# Reading a nanobody interface on a cupin protein

The target is a cupin domain-containing protein from unclassified Candidatus Rokubacteria, and the sequence may represent just one domain. The site combines a short helical stretch, neighbouring loops and parts of several strands.

Target sequence: MKIRIRDHVAYLPDKLAKVALATTPRAQLDLYCVAPGQAQKPHTHADQDKVYVVLEGEGRVSLGAAEERLQAGEAVVAPAGTAHGLVNDGPAPLLVLVVVVPPPPHA

The binder is a nanobody of 122 residues, with binding loops CDR1, CDR2 and CDR3.

Starting sequence: EVQLQASGGGLVQAGGSLRLSCAASGSFSYVGAWAWYRQSPGKERELVAKSAYGITKYADSVKGRFTISNDAAKNTVDLQMNSLKPEDTAVYYCNAVVLRKRGGPTVAEDVWGQGTQVTVSS

Backbone model:
């Protein structure tokens, strides 16, 4: 099923928007829409790998003790058990495609 | 279900002004992005202006003449069109991306209003 990612871009006033694009039994695909100054606090998933792919803008991704600045066309992988977070500290919107393998539980 | 209702079109002389308005109603949590598009006969729909997170962008052809603004409390977006030219004649469409959460992940829906005709006479 084709997804037109730009049709899903939306922002929230007080936190980044995690917009669900697709879920399969093996993967969750999200779009993170991160307005200037918004962040996802560092956190760890014991059982899930996470891939961040920057589609537009640039931001800082933390991976354990390390930090990477990413721009459009760049990606990082946070393997299970690795602390990871994301910050948009610039003046422009940041769009990040996020794949979580396997999907997180919902309840 | 989400609906966009646009108003404010009409006939105006070149150099004049119009204000378009669009309101979102229905079941949603938040309007996360607004845009205005236009379509002239025989052409593809083109972006005129967009507004999200307090930042606005405009097509080059309208920059300095048109202003997009929105009211989060009312769930409305307006397009103030000044110094209108005959080439601004088109059907104008409002567009929104709405967010909703119903006991699950946040989902976005791209919603379009019905067009409103703007005609600028020379």
């Amino acid at each position: 099923m084709k997804i037109r990612i730009r049709d899903h871009v939306a922002y929230l006033p007080d936190k980044l928007a995690k917009v669900a694009l697709a879920t399969t039994p093996r993967a969750q695909l999200d779009l993170y829409c991160v307005a200037p100054g918004q962040a996802q606090k560092p956190h760890t998933h014991a059982d899930q790998d996470k891939v961040y792919v920057v589609l537009e803008g640039e931001g800082r991704v933390s991976l354990g003790a390390a930090e990477e600045r990413l721009q459009a066309g760049e990606a990082v992988v946070a393997p299970a058990g690795t602390a990871h977070g994301l910050v948009n500290d610039g003046p422009a919107p940041l769009l990040v495609l996020v794949v979580v393998v396997p999907p997180p539980p919902h309840a | 279900e989400v609906q966009l209702q646009a108003s404010g079109g009409g006939l105006v002389q070149a150099g004049g002004s119009l204000r378009l308005s669009c309101a979102a109603s229905g079941s949603f949590s938040y309007v996360g992005a607004w845009a205005w598009y236009r379509q002239s006969p025989g052409k593809e729909r083109e972006l005129v202006a967009k507004s999200a997170y307090g930042i606005t962008k405009y097509a080059d052809s309208v920059k300095g003449r048109f202003t997009i603004s929105n009211d989060a409390a009312k769930n409305t977006v307006d397009l103030q069109m000044n110094s209108l030219k005959p080439e601004d004649t088109a059907v104008y469409y409002c567009n929104a991306v709405v967010l909703r959460k119903r006991g699950g992940p946040t989902v976005a829906e791209d919603v379009w209003g019905q067009g409103t005709q703007v005609t600028v006479s020379s």

All structures and binding changes here come from computation, not from laboratory measurement. Numbering runs sequentially along each chain, without an antibody scheme. Mutations are always in the binder, and each design is built on and compared with the baseline, the best design so far.

## Around the target's Tyr11 loop

Does G32D+P105I tend to improve or spoil binding?

Prediction: It tends to spoil it badly. In the baseline, binder Gly32 makes a backbone hydrogen bond with target Tyr11, and binder Pro105 rests on target Ala20. The mutant cannot be placed reliably. Aspartate may crowd the closely paired backbones, though the isoleucine could also be responsible.

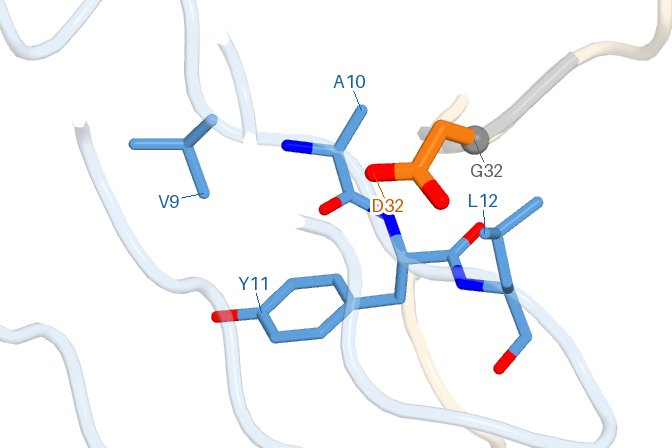
G32D overlaid on the earlier pose near target Ala10 and Tyr11, with the old side chain gray, the new orange and target residues blue, as in all close-ups. Dashes in these pictures mark polar contacts in a single prediction; a bond that most other predictions lack is treated as absent in the text.

Can G32V+A108R out-bind the baseline?

Prediction: No, it falls far short. Binder Ala108 normally lies against target His8. Both mutations add bulk where a small residue meets the target, so crowding is plausible, but there is no dependable pose to confirm it.

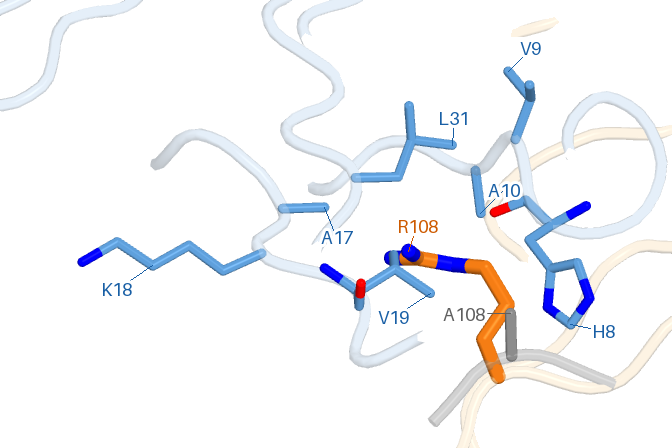
A108R overlaid on the earlier pose near target His8, Val9 and Val19.

Would G32F+L99V be expected to raise or lower binding?

Prediction: Lower it, most likely by a lot. The design puts a ring beside the backbone bond to target Tyr11 and shortens binder Leu99, which covers target Ala10 and Leu12. No convincing pose emerges. Replacing Gly32 is common to the designs so far, which casts suspicion on it without isolating it.

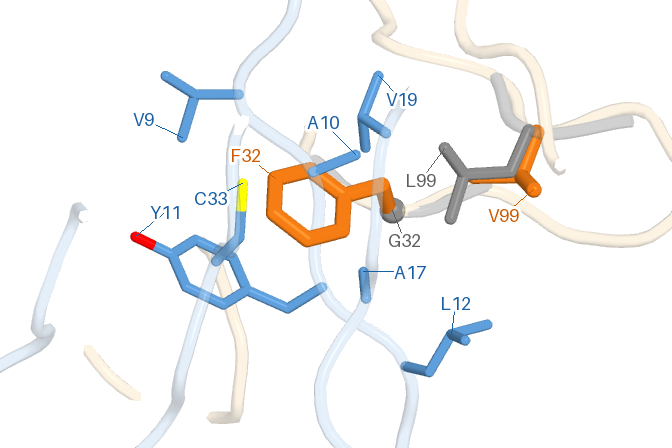
G32F+L99V overlaid on the earlier pose near target Ala10, Tyr11 and Leu12.

Is binding gained or reduced with I55M+V97Y?

Prediction: Greatly reduced. In the baseline, binder Ile55 touches target Pro36, while binder Val97 nestles against target His8, Val9 and Ala10. Tyrosine may be too large for that space, although the mutant's placement is too uncertain to tell.

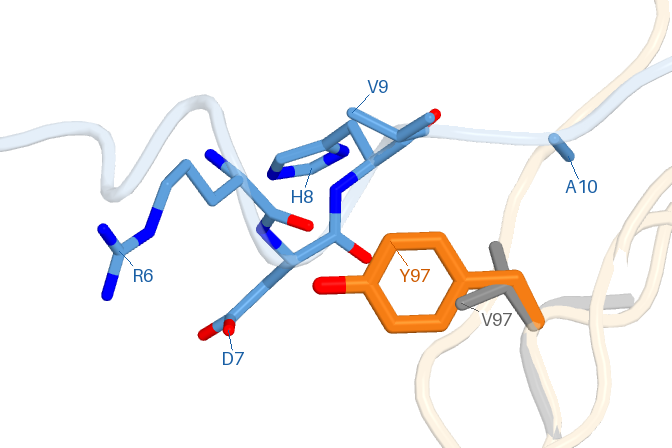
V97Y overlaid on the earlier pose beside target His8, Val9 and Ala10.

## The strand surface and the CDR2 contact

Does binding rise after S29R+P105R?

Prediction: Yes, it rises, and this design becomes the baseline. Where proline touched only target Ala20, binder Arg105 lies against Ala20 and Gln28 and forms a salt bridge with target Asp30. Arginine suits such a surface, having a long stem for packing and a positive tip. Binder position 29, previously without a lasting contact, now puts a like charge near target Lys15. P105R therefore seems the likelier contributor, though neither mutation is tested alone.

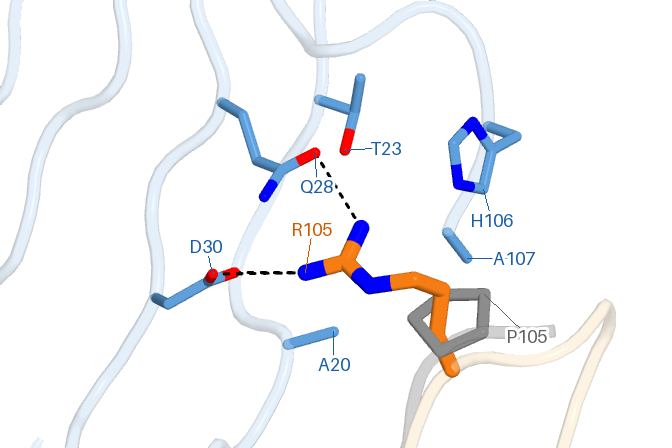
P105R beside target Ala20, Gln28 and Asp30.

Does A33N+Y53W tend to help or harm binding?

Prediction: It tends to harm it. In the new baseline, binder Tyr53 rests on target Pro13 and hydrogen-bonds to its backbone. Tryptophan trades this for packing against target Tyr11, Ala35, Pro36 and Pro93. Binder residue 33 only grazes target Val9 and Ala10 either way. Elsewhere, binder Arg105 gains a hydrogen bond to target Thr23, and binder Ile55 loses target Pro93. The wider packing may not repay the loss at Pro13.

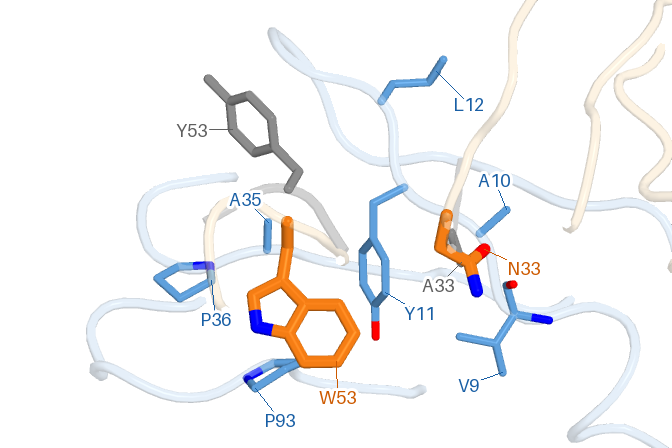
A33N+Y53W with target Val9, Tyr11, Pro36 and Pro93.

Can Y53L+R100Y out-bind the baseline?

Prediction: Yes, it can, and both mutations join S29R+P105R in the baseline. Binder Leu53 gives up the hydrogen bond but packs along target Tyr11, Leu12 and Pro13, a largely nonpolar stretch that plausibly suits a compact hydrophobic side chain. Binder position 100 has no persistent target contact before or after, so the contacts do not explain any share it has in the gain.

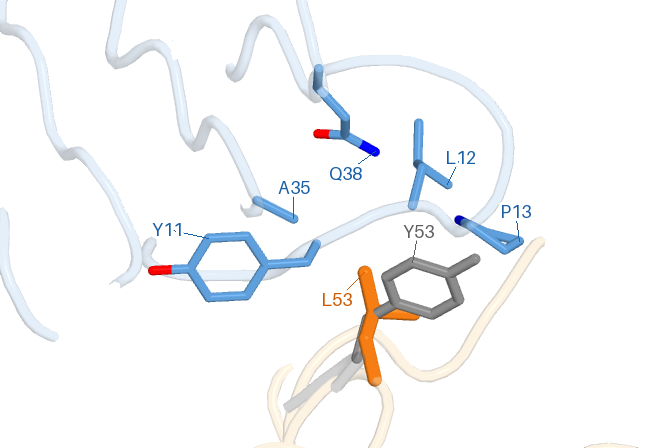
Y53L beside target Tyr11, Leu12 and Pro13.

Relative to this baseline, would L53Y+R105P raise or lower binding?

Prediction: Most likely lower it sharply. Restoring these starting residues removes both the leucine on the target's Tyr11 loop and the charge that pairs with target Asp30. No reliable pose remains. The result fits the value of those contacts without separating their effects.

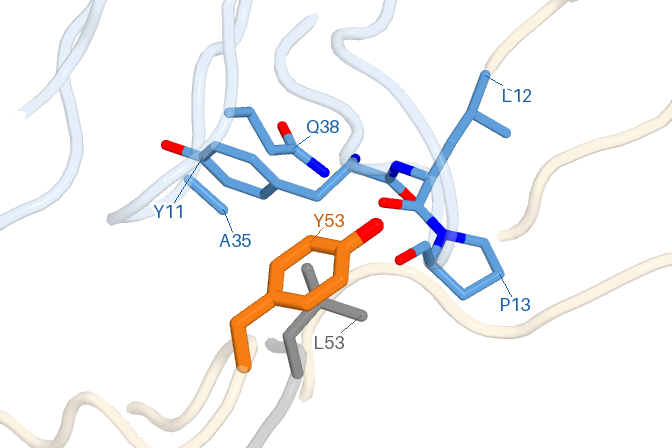
L53Y beside target Tyr11, Leu12 and Pro13.

## CDR1 and CDR3 around the target's Leu12 and Ala20

Is binding gained or reduced with Y30T+T106I?

Prediction: Reduced, by a wide margin. Binder Tyr30 covers target Leu12 and Pro13, whereas threonine hardly reaches Leu12. Binder Val97 also loses target Val9. Binder Ile106 keeps the backbone hydrogen bond to target Ala20, which needs no particular side-chain group, so the missing ring is the more apparent cause.

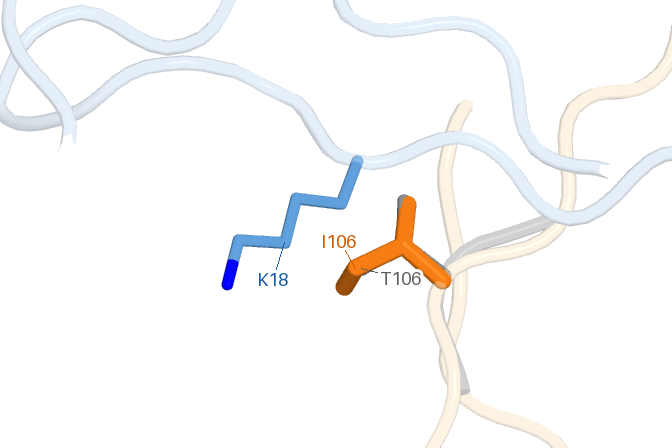
T106I beside target Lys18.

Does binding rise after Y30S+A52G?

Prediction: No, it falls steeply. Binder Ser30 merely brushes target Leu12 and misses Pro13. Removing the methyl group of binder Ala52 leaves little of its contact with target Tyr11, and binder Val97 again loses target Val9. Both mutations thin the packing on the same loop, which probably accounts for the fall.

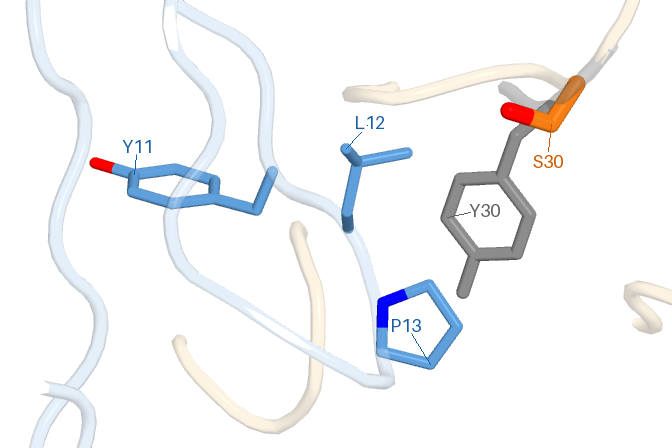
Y30S beside target Tyr11, Leu12 and Pro13.

Is R29E+R105F likely to improve or spoil binding?

Prediction: It is likely to spoil it severely. Binder Glu29 could in principle attract target Lys15, but binder Phe105 cannot form a salt bridge with target Asp30. With no trustworthy pose, we cannot see whether the new charge pair forms. Any benefit it offers fails to rescue the design.

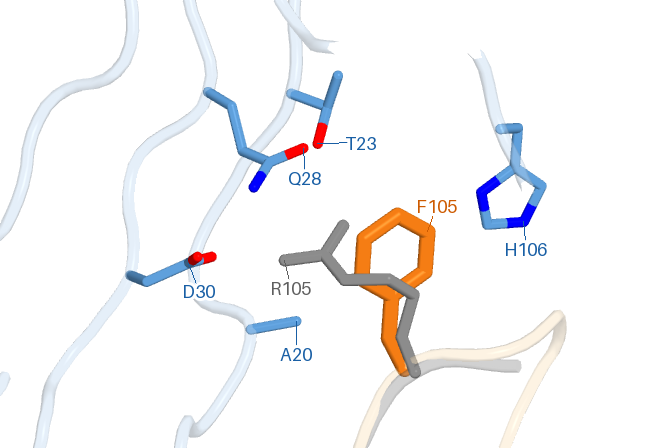
R105F overlaid on the earlier pose near target Ala20, Gln28 and Asp30.

Can I55T+L99F bind better than the baseline?

Prediction: No, it falls short. Binder Phe99 keeps target Ala10 and Leu12 and adds Ala17, while binder Thr55 lets go of target Pro36. The nanobody shifts: its Ala33 meets target Ala10, its Tyr37 hydrogen-bonds to target Asp7, its Glu44 forms a salt bridge with target Arg4, and its Arg29 leaves target Lys15. However, binder Leu53 loses target Leu12 and Pro13. The lost loop packing seems to outweigh the additions.

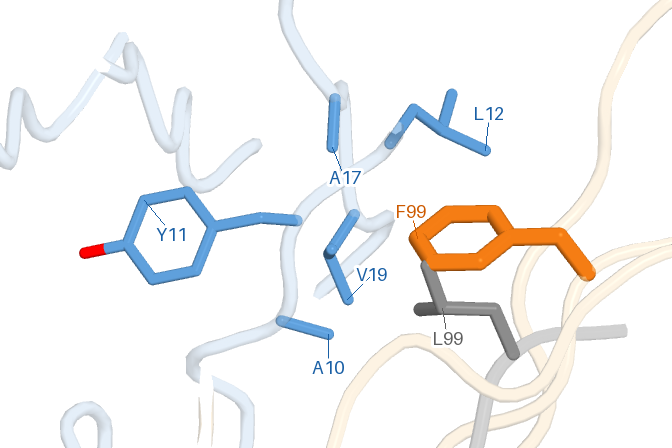
L99F beside target Ala10, Leu12 and Ala17.

Should we expect Y30M+T106F to raise or lower binding?

Prediction: Lower it, probably a great deal. Binder Met30 still covers target Leu12 and Pro13. Binder Phe106 keeps the backbone bond to target Ala20, adds one to Lys18 and touches Leu12. These local contacts do not explain the loss. Farther off, binder Arg29 moves from target Lys15, and binder Val97 loses target His8 and Val9, perhaps a sign that CDR3 sits less well.

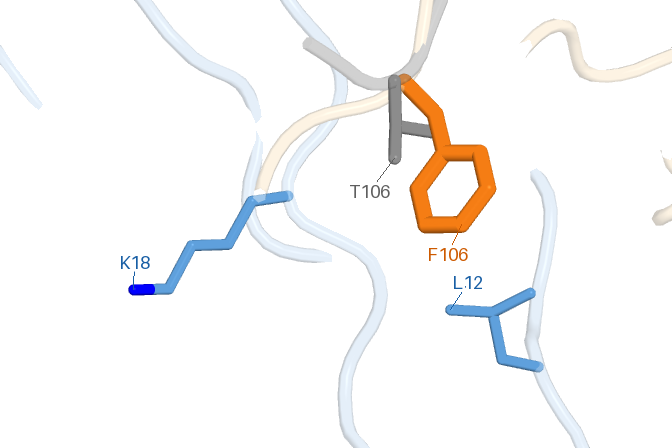
T106F beside target Leu12 and Lys18.

## The stem and tip of CDR3

Is binding gained or reduced with G32I+V97M?

Prediction: Heavily reduced. Binder Gly32 and Val97 together meet the target from His8 to Tyr11. Enlarging both may hold the nanobody away from that stretch, though no credible pose is available to check.

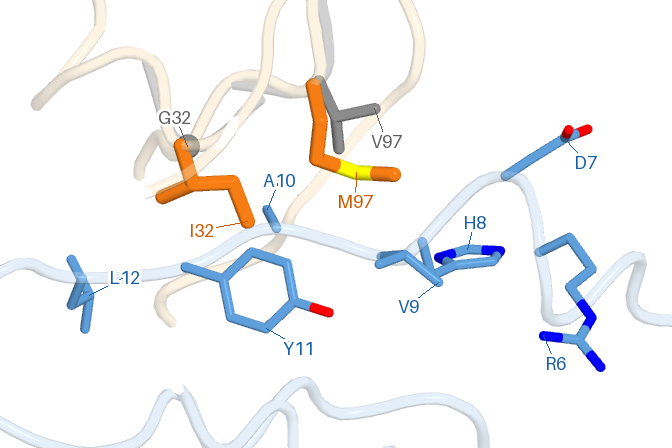
G32I+V97M overlaid on the earlier pose along target Arg6 through Leu12.

Does binding go up after G103E+R105F?

Prediction: No, it drops a long way. Binder Phe105 preserves the packing against target Ala20 and Gln28 but loses the salt bridge to Asp30, suggesting that packing alone is insufficient here. Binder Glu103 just skims target His106, where glycine had no stable contact, and binder Val97 loses target Val9. Replacing a flexible glycine could also contribute.

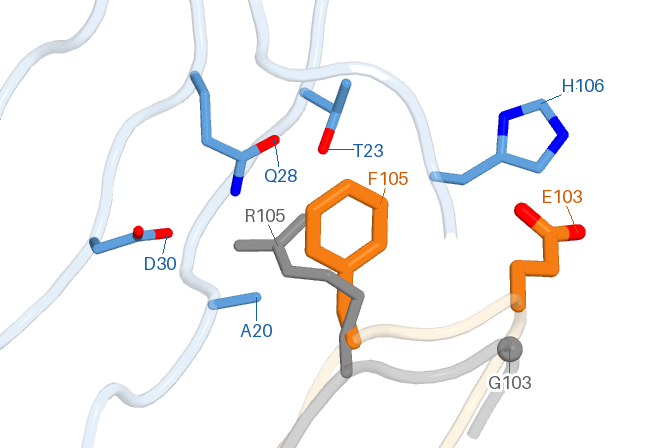
G103E+R105F with target Ala20, Gln28, Asp30 and His106.

Does V97L+R105P tend to improve or spoil binding?

Prediction: It tends to spoil it greatly. Proline cannot pair with target Asp30, and leucine changes the size and branching of the side chain facing target His8, Val9 and Ala10. The complex has no dependable arrangement. Since losing Arg105 might suffice, leucine's own effect remains open.

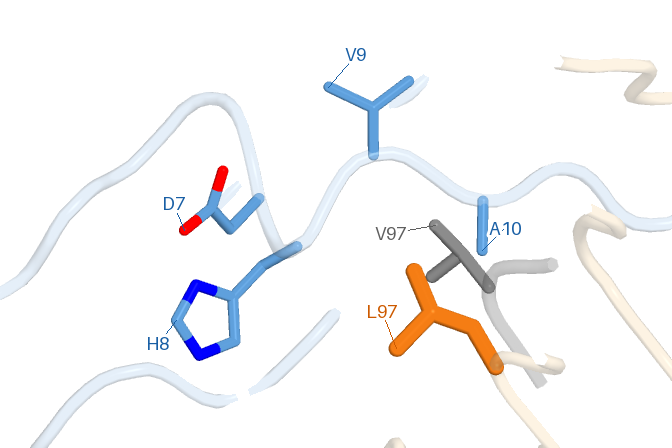
V97L beside target His8, Val9 and Ala10.

## CDR2 and the target's Pro13

Can L53Q+A108P out-bind the baseline?

Prediction: No, it trails far behind. Glutamine brings a polar amide to where leucine lay along target Tyr11, Leu12 and Pro13. Proline, replacing the alanine against target His8, may distort the CDR3 backbone. Either could be costly, and the pose is too uncertain to decide.

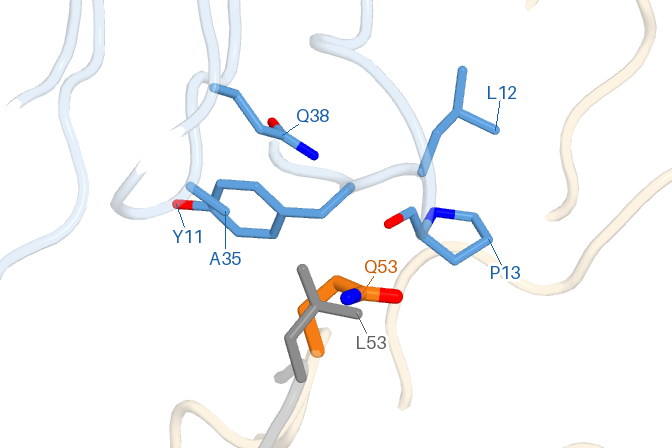
L53Q beside target Tyr11, Leu12 and Pro13.

Would Y30G+L53S be expected to raise or lower binding?

Prediction: Lower it, most likely drastically. Binder Gly30 loses target Leu12 and Pro13, and binder Ser53 retains only target Tyr11. Binder Val97 also parts from target His8 and Val9, and binder Asp110 stops packing against target Asp7. Uncovering the loop appears to loosen the neighbouring contacts too.

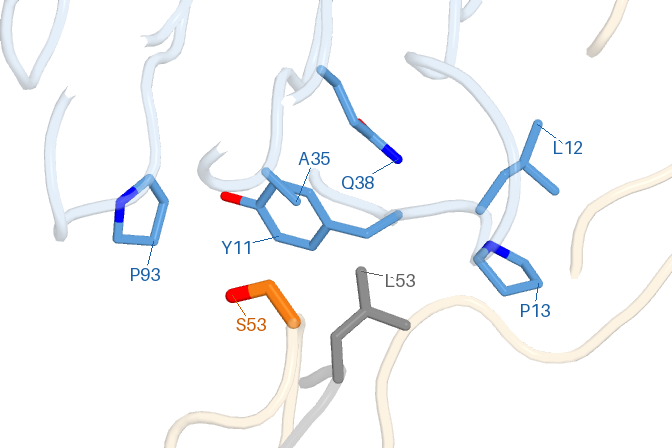
L53S beside target Tyr11, Leu12 and Pro13.

## The whole interface

The best design carries S29R+Y53L+R100Y+P105R. It is predicted to bind far better than the start, with a confidently modelled interface.

Final sequence: EVQLQASGGGLVQAGGSLRLSCAASGSFRYVGAWAWYRQSPGKERELVAKSALGITKYADSVKGRFTISNDAAKNTVDLQMNSLKPEDTAVYYCNAVVLYKRGGRTVAEDVWGQGTQVTVSS

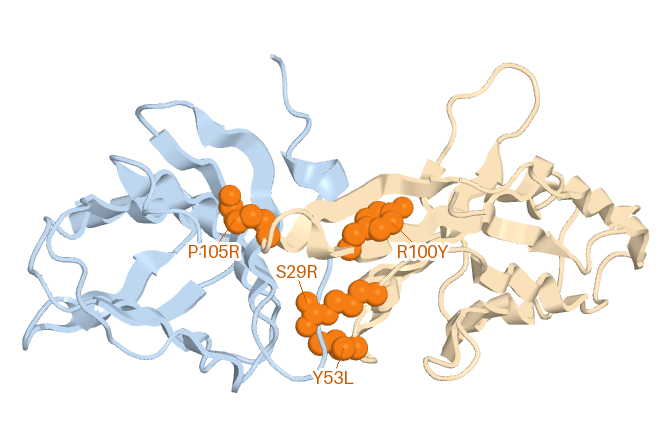
The final complex, with the target pale blue, the binder pale orange and side chains that differ from the start as orange spheres.

What does this target want from a binder? The predictions favor hydrophobic cover for its Tyr11, Leu12 and Pro13, supplied by the binder's aromatic Tyr30, small Ala52 and aliphatic Leu53. They also favor a long, positive side chain at binder position 105, where arginine reaches target Asp30.

Around these, they favor keeping the backbone bonds from binder Gly32 to target Tyr11 and from binder Thr106 to target Ala20. The binder's compact Val97 and Ala108 fit against target His8, its Leu99 against target Ala10 and Leu12, and its Ile55 against target Pro36.

The predictions discourage adding bulk at binder positions 32, 97 and 108, putting small or polar replacements at 30 and 53, and removing the charge at 105. Every design changes two residues, so these preferences remain inferences, firmest where a pattern recurs with different partners.